# A helical minibinder against an XRE family regulator

The site on this XRE family transcriptional regulator from Eubacteriales poses an awkward chemical problem. It is rich in lysines and other flexible polar side chains, with an exposed tyrosine among them, so a binder has to cover an aromatic ring while accommodating charges that are already comfortable in water. All the structures and binding outcomes here are computed, and none is measured.

The target sequence is: MIIYKIDVLNELKKHGYNTYKIKKEKIFNQTQMQKMRNGEKITFETLNKLCELTELQPGDILEYRKEI

The starting binder, 93 residues long, is: SVAEEEAALTGAEKREVEAWPMRLGNIIDDYLDAILAEIKKGNMSVKKLERIQREVAAMLLKMIESAKHPRVVAAHVMTFLRETFDEARRYLQ

The predicted pose of the binder on its target:
Amino acid sequence: MIIYKIDVLNELKKHGYNTYKIKKEKIFNQTQMQKMRNGEKITFETLNKLCELTELQPGDILEYRKEI
Amino acid sequence: SVAEEEAALTGAEKREVEAWPMRLGNIIDDYLDAILAEIKKGNMSVKKLERIQREVAAMLLKMIESAKHPRVVAAHVMTFLRETFDEARRYLQ
């Protein structure tokens, strides 16, 4: 299963993208924010933007884990 | 009007005004996180949420009193606060 390794919204906040800024600049819509908040599946488009803003690689954000 | 006041700001004044909702937005984010956690526990109601919103609004308005353009700052901050609490309310629905 693919899971988030990090708290994505907190990582964005560390890079100056709190929820106010994200909404004001329309970086992610409400659905995209909710998916990231809940650890749900995102599109490659959303992942690409996330990597750009956090300066991380996809593998820093997501990980494949075998079921234990 | 608040819109006329904002339109008349210099670049330096605009930057000073914009710093407020960025800083206070972090506080509002922290409240949202705490509220969502209480909702997951089944420990939140619409009435309790509305009371919290009023209390947070009063606290933020008190902080904003020291801003150079408090009406402009309040307009941005209170709009964001309302939108954030509307989001939390949807989790109760």
């Amino acid at each position: 299963m693919i899971i988030y390794k990090i708290d994505v919204l907190n990582e964005l906040k560390k890079h100056g993208y709190n929820t106010y800024k994200i909404k004001k600049e329309k970086i992610f819509n409400q659905t995209q924010m909710q998916k990231m908040r809940n650890g749900e599946k995102i599109t490659f488009e959303t992942l690409n933007k996330l990597c750009e803003l956090t300066e991380l690689q996809p593998g820093d954000i997501l990980e494949y884990r075998k079921e234990i | 009007s608040v819109a006329e006041e904002e339109a008349a700001l210099t670049g330096a004044e605009k930057r000073e005004v914009e710093a407020w909702p960025m800083r206070l937005g972090n506080i509002i984010d922290d409240y949202l996180d705490a509220i969502l956690a209480e909702i997951k526990k089944g420990n939140m109601s619409v009435k309790k949420l509305e009371r919290i919103q009023r209390e947070v609004a009063a606290m933020l308005l008190k902080m904003i009193e020291s801003a150079k353009h408090p009406r402009v700052v309040a307009a941005h901050v209170m709009t964001f606060l309302r939108e954030t609490f509307d989001e939390a309310r949807r989790y109760l629905q």

The binder engages through helices 2 and 4. On helix 2, Pro21 and Met22 lie against target Tyr20, Asn26 and Asp29 hydrogen-bond to target Asn18 and Thr19, and Asp30 and Asp33 pair with target Lys13 and Arg37. Helix 4 contributes Phe80, Glu83 and Glu87. Each candidate alters the binder and is compared with the parent sequence, the best design up to that point.

## The Asn18 loop and the Thr19–Tyr20 surface

N26L/L32V, both on helix 2, is expected to reduce affinity. In the parent sequence, binder Asn26 hydrogen-bonds to the target's loop residue Asn18, while Leu32 only grazes target Arg37. Leucine cannot make that hydrogen bond, a plausible cost, but the candidate's placement is too uncertain to read new contacts from it.

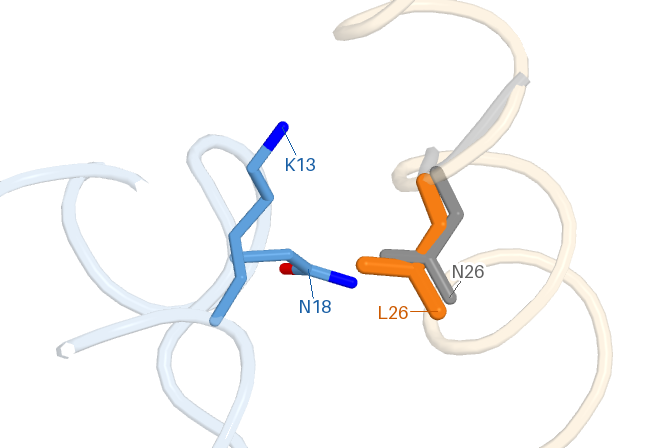
N26L near target Lys13 and Asn18, with the old side chain in gray, the new one in orange and target residues in blue. Throughout, dashed lines are the polar contacts of just the one model drawn; a bond that most other predictions lack is treated as absent in the text.

L32I/F80H is a better predicted binder and becomes the parent sequence. Binder Ile32 brushes target Arg37 just as leucine did. On helix 4, Phe80 lay across target Thr19, Tyr20 and Lys23; His80 keeps Thr19 and Tyr20 but releases Lys23, which now forms a salt bridge with binder Glu87. A smaller, more polar ring may suit this partly polar surface, although the two changes are not tested separately.

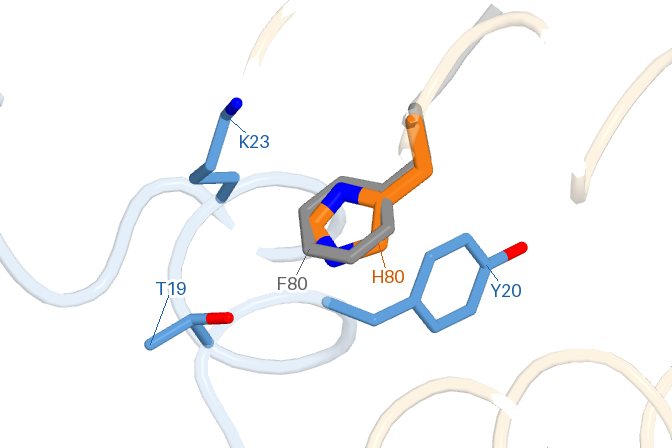
F80H beside target Thr19, Tyr20 and Lys23.

## Around target Lys23, Gln30 and Arg37

I32Y/E87K is predicted to be very harmful. Binder Tyr32 makes fuller contact with target Arg37 than isoleucine did, but Lys87 forfeits the salt bridge to target Lys23 and hardly reaches Gln30. Binder Asn26 also slips away from target Lys13. Adding positive charge opposite a basic surface is a likely liability, which new polar contacts from binder Asp33 and His80 do not offset.

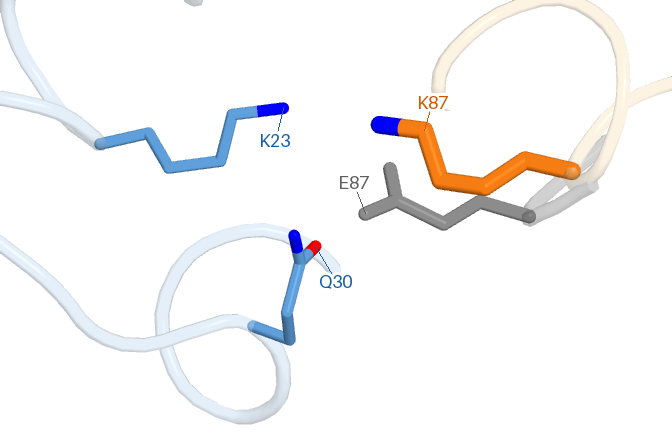
E87K with target Lys23 and Gln30.

P21F/T84W gives a poorer predicted binder. Binder Phe21 meets target Tyr20, as proline did. Where Thr84 merely skimmed target Lys23, Trp84 hydrogen-bonds to Thr19 and spreads over Gln30, Met33 and Arg37. Meanwhile, binder Glu87 loses its salt bridge to target Lys23. The added bulk may disturb a fit that matters more than the extra surface it covers.

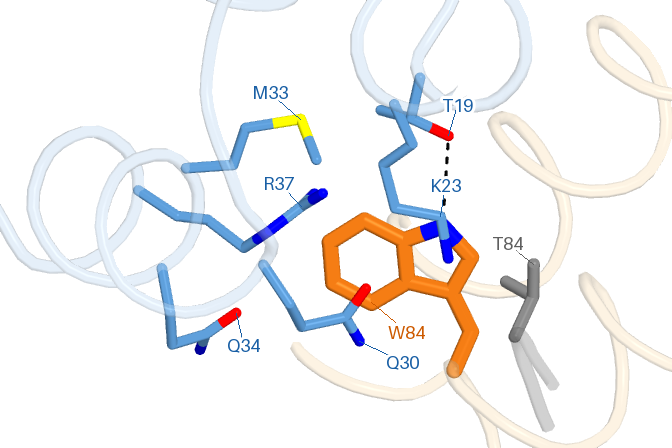
T84W among target Thr19, Lys23, Gln30, Met33, Gln34 and Arg37.

## Both ends of the interface

M22Q/E87L is predicted to be harmless, though no improvement, and the parent sequence stays. Binder Gln22 gives up methionine's contact with target Tyr20 and Lys21, but keeps the backbone hydrogen bond to Asn18 and adds a bond to the backbone of Gly16. Leu87 cannot pair with target Lys23, which hydrogen-bonds to binder His80 instead. These exchanges may balance, and the Glu87 salt bridge is evidently dispensable in this setting.

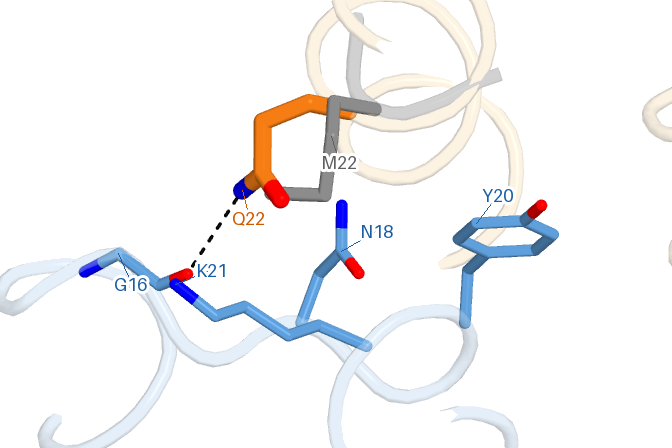
M22Q beside target Gly16, Asn18, Tyr20 and Lys21.

With D33N/H80L, affinity is expected to fall. Binder Asn33 trades a salt bridge with target Arg37 for a glancing contact. Leu80 still reaches target Tyr20 but loses Thr19, and it has neither histidine's flat ring nor its hydrogen-bonding nitrogens. Either loss could account for the result.

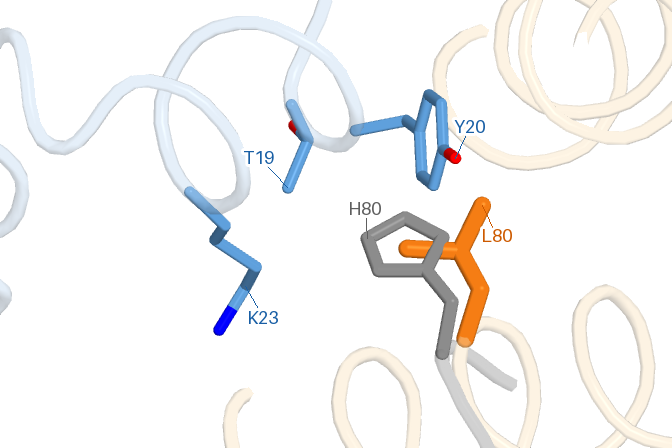
H80L with target Thr19, Tyr20 and Lys23.

L36Q/H80Y is a much poorer predicted binder. Gln36 on helix 2 rests against target Arg37, as leucine did, while binder Tyr80 covers target Thr19, Tyr20 and Lys23, much like the original phenylalanine. The contacts offer no clear explanation. The larger ring may fit less well, or a polar amide may be a poor partner for the aliphatic part of the arginine.

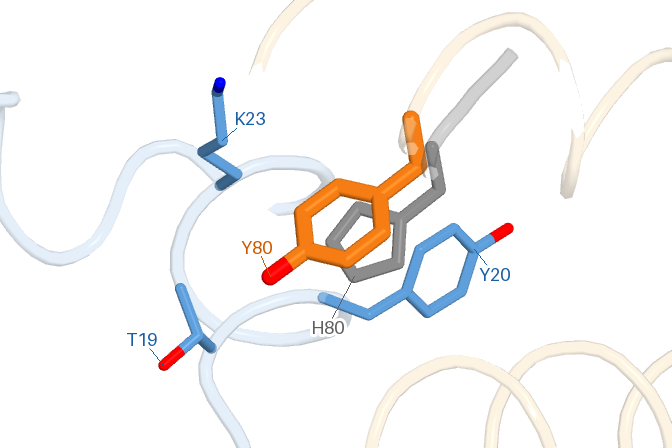
H80Y against target Thr19, Tyr20 and Lys23.

## Helix 2 beside target Tyr20 and Lys24

E18D/L36I leaves predicted affinity essentially unchanged and is not adopted. Binder Glu18 hydrogen-bonds to target Tyr20, lies against it and Lys24, and forms a salt bridge with that lysine. The shorter Asp18 keeps only the salt bridge. Binder Ile36 preserves the contact with target Arg37. Retaining the charge pair and a hydrophobic side chain seems sufficient here.

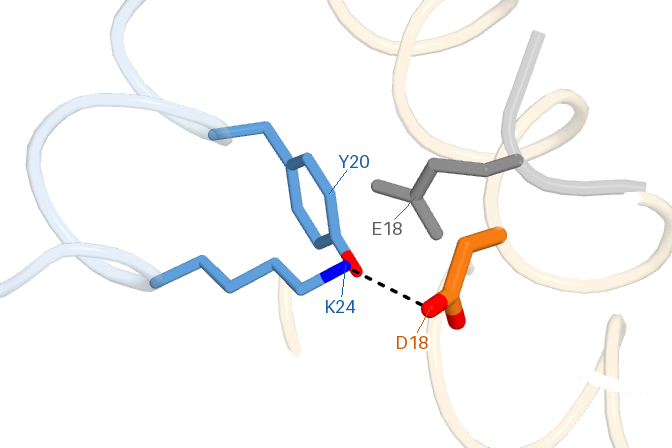
E18D near target Tyr20 and Lys24.

M22E/E87Q is predicted to be harmful. Binder Glu22 retains the backbone bond to target Asn18 but loses Tyr20 and Lys21, without gaining the bond to Gly16 that glutamine made. Gln87 has no lasting contact with the target, and binder His80 again takes up target Lys23. Even near lysines, a new carboxylate may offer little unless it finds a partner.

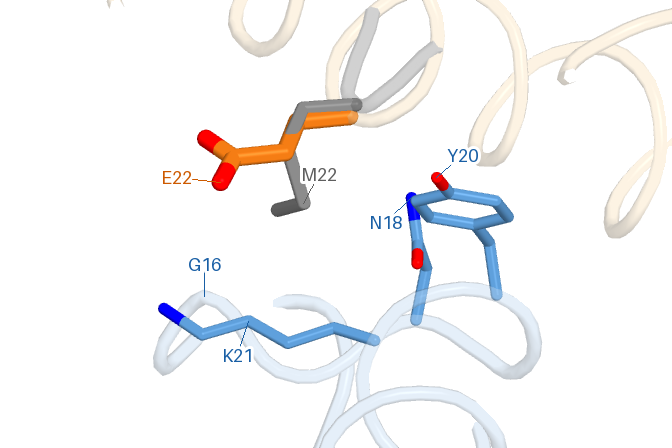
M22E with target Gly16, Asn18, Tyr20 and Lys21.

E18W/M22Y is expected to reduce affinity sharply. Binder Trp18 leans on target Lys24, but both the salt bridge and the hydrogen bond to Tyr20 disappear. Tyr22 reproduces methionine's contacts, while binder Asn26 loses touch with target Lys13. The lost polar pairing is the clearest suspect, although two large rings may also shift the helix.

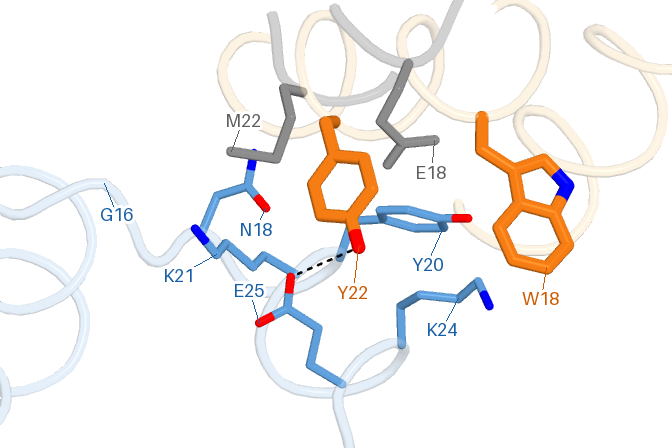
E18W and M22Y among target Gly16, Asn18, Tyr20, Lys21, Lys24 and Glu25.

## Binder positions 33 and 84

D33N/T84S is expected to enhance affinity, and both changes enter the parent sequence. The contacts do not show why: binder Asn33 gives up the salt bridge to target Arg37, and Ser84 loses threonine's faint contact with target Lys23. An exposed salt bridge can be worth little once desolvation is paid for. Because D33N appears here too, H80L becomes the likelier cause of the earlier D33N/H80L setback.

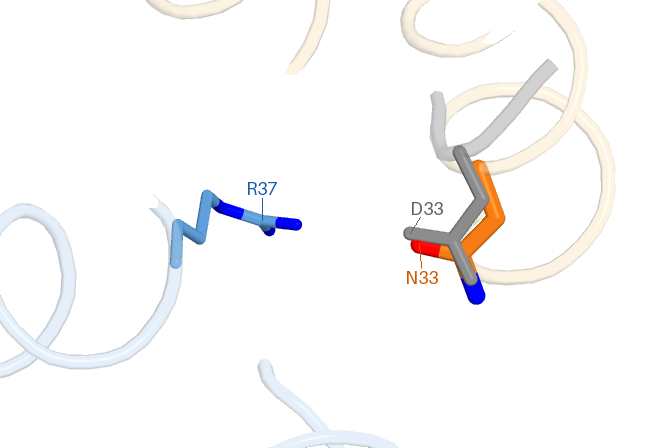
D33N beside target Arg37.

## The face that meets target Tyr20

E18D/P21F makes a poorer predicted binder. This time binder Asp18 holds no stable contact, so glutamate's links to target Tyr20 and Lys24 are all lost. Phe21 takes proline's place against target Tyr20. Binder Met22 leaves that ring for target Gly16 and Asn18, and binder His76 gains a hydrogen bond to the tyrosine. Since E18D was tolerated with L36I, the bulky phenylalanine may be displacing its neighbors.

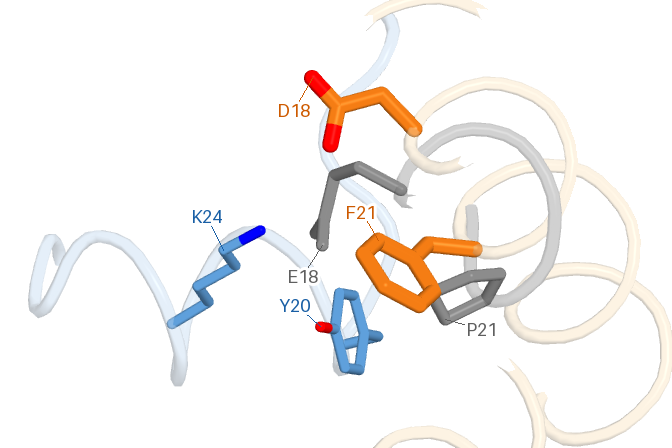
E18D and P21F near target Tyr20 and Lys24.

P21A/L24G is predicted to be helpful and is carried forward as the parent sequence. Binder Ala21 maintains contact with target Tyr20, while position 24 has no persistent target contact as leucine or glycine. Binder His76 now settles against target Tyr20 and Met22 against target Asn18, though binder Glu18 comes near the like-charged target Glu25. Smaller side chains may let the helices seat better, but neither change can be credited alone.

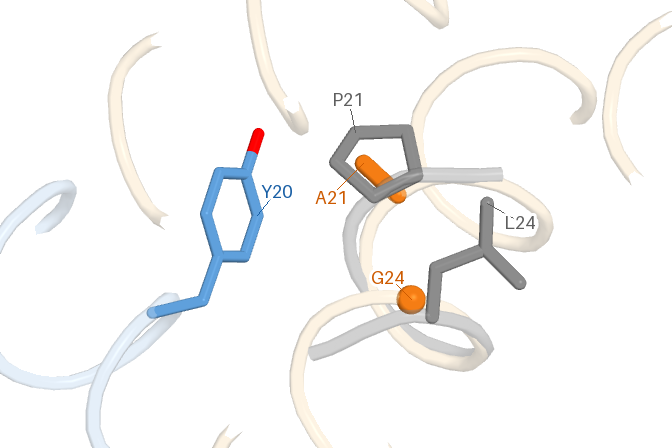
P21A and L24G with target Tyr20.

## Around target Thr19

G25V/H80A is expected to reduce affinity greatly. In the parent sequence, binder Gly25 sits just within reach of target Asn18 and Tyr20. His80 contacts target Thr19 and Tyr20, and by now also hydrogen-bonds to Thr19 and the Tyr20 backbone. Alanine cannot supply those bonds, and valine may crowd the space that glycine leaves. This remains inference, because the candidate has no reliable modelled position on the target.

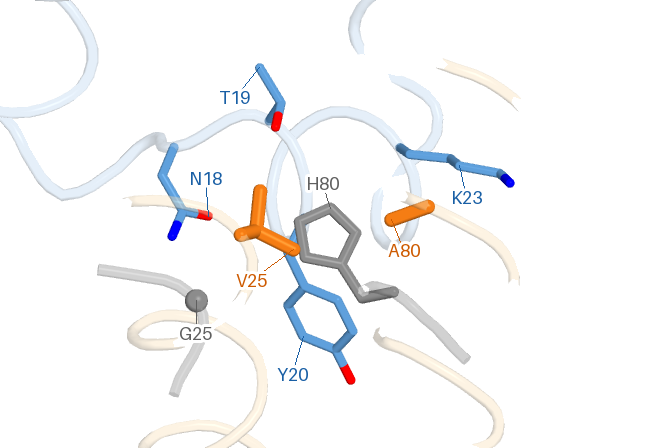
G25V and H80A near target Asn18, Thr19, Tyr20 and Lys23.

Predicted affinity drops with D29E/S84G. Binder Asp29 hydrogen-bonds to both the side chain and backbone of target Thr19, and lies against Lys13. The longer Glu29 keeps the backbone bond and touches target Asn18, but loses the side-chain bond and Lys13, suggesting that reach matters as well as charge. Gly84, like serine, makes no lasting target contact, though it could loosen helix 4.

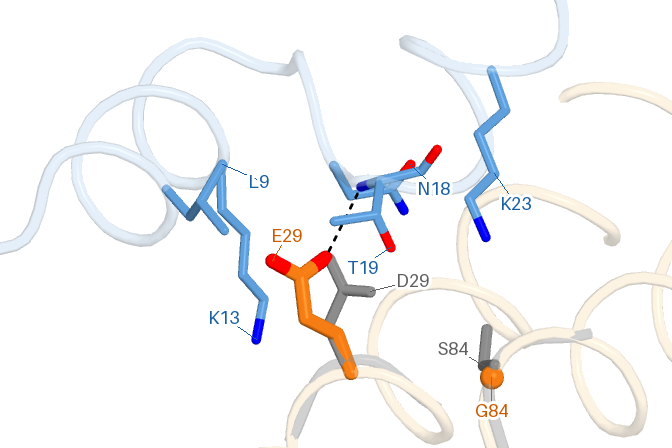
D29E and S84G with target Leu9, Lys13, Asn18, Thr19 and Lys23.

## The flanks of the site

S84T/E87A is predicted to be strongly harmful. Binder Thr84 and Ala87 both just graze target Gln30, and Glu87's by now slight contact with target Lys23 is gone. These local differences hardly explain so large a decline. Further away, binder Asp29 loses target Lys13 and binder Tyr91 loses its hydrogen bond to target Asn38, which suggests that the whole binder shifts.

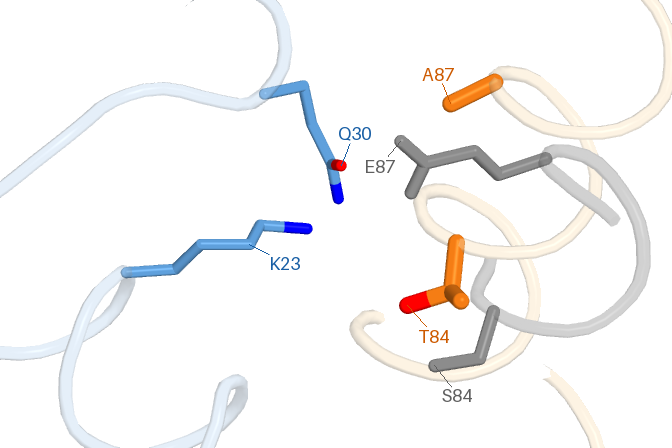
S84T and E87A beside target Lys23 and Gln30.

M22S/I32D yields a far poorer predicted binder. Binder Ser22 adds a hydrogen bond to target Asn18 but abandons methionine's contact with Tyr20 and Lys21. Asp32 gains a salt bridge to target Arg37, yet places a charge where isoleucine may have supported the binder's own core. Again, the Asp29 contact with target Lys13 and the Tyr91 bond to target Asn38 are lost.

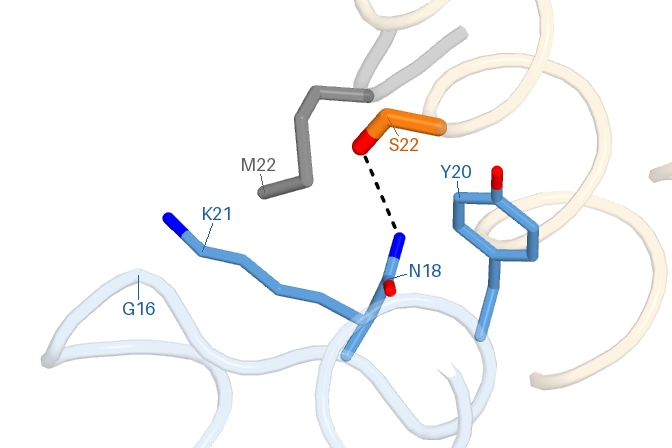
M22S near target Gly16, Asn18, Tyr20 and Lys21.

## What the target asks of a binder

The best design carries P21A/L24G/L32I/D33N/F80H/T84S. It is a far better predicted binder than the start, and its interface is modelled with confidence.

Its sequence is: SVAEEEAALTGAEKREVEAWAMRGGNIIDDYINAILAEIKKGNMSVKKLERIQREVAAMLLKMIESAKHPRVVAAHVMTHLRESFDEARRYLQ

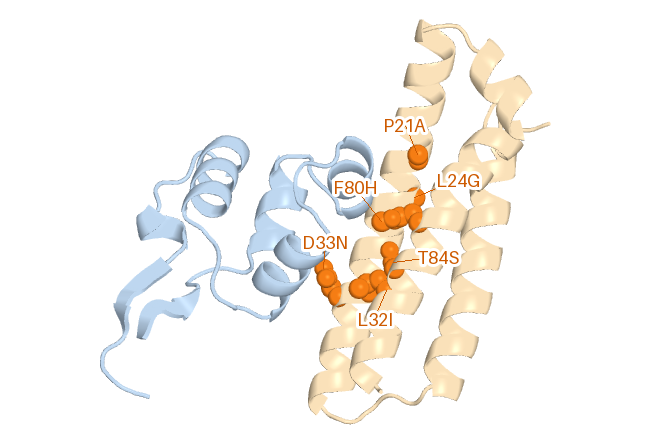
The whole final complex, with the target in pale blue, the binder in pale orange and side chains that differ from the start as orange spheres.

The predictions favor a close, largely polar fit around target Asn18, Thr19 and Tyr20. Binder Asn26 bonds to target Asn18, while the short carboxylate of Asp29 and the ring of His80 both bond to Thr19. Binder Ala21, Met22, His76 and His80 surround the tyrosine, with Gly25 leaving room nearby. Glutamine also appears tolerable at 22. At the margins, binder Glu18 and Asp30 pair with target Lys24 and Lys13, Leu36 offers a hydrophobic surface to target Arg37, and Tyr91 bonds to target Asn38.

Nearby, the predictions favor isoleucine at binder position 32, a small serine at 84 and keeping glutamate at 87, while a neutral asparagine serves at 33. They argue against large aromatics at 18, 21, 22, 32 and 84, a lysine at 87, an aspartate at 32, and replacing His80 with leucine, tyrosine or alanine. Since the changes come in pairs, these preferences are inferences, but they consistently favor a well-seated hydrogen-bond network over extra bulk or salt bridges added for their own sake.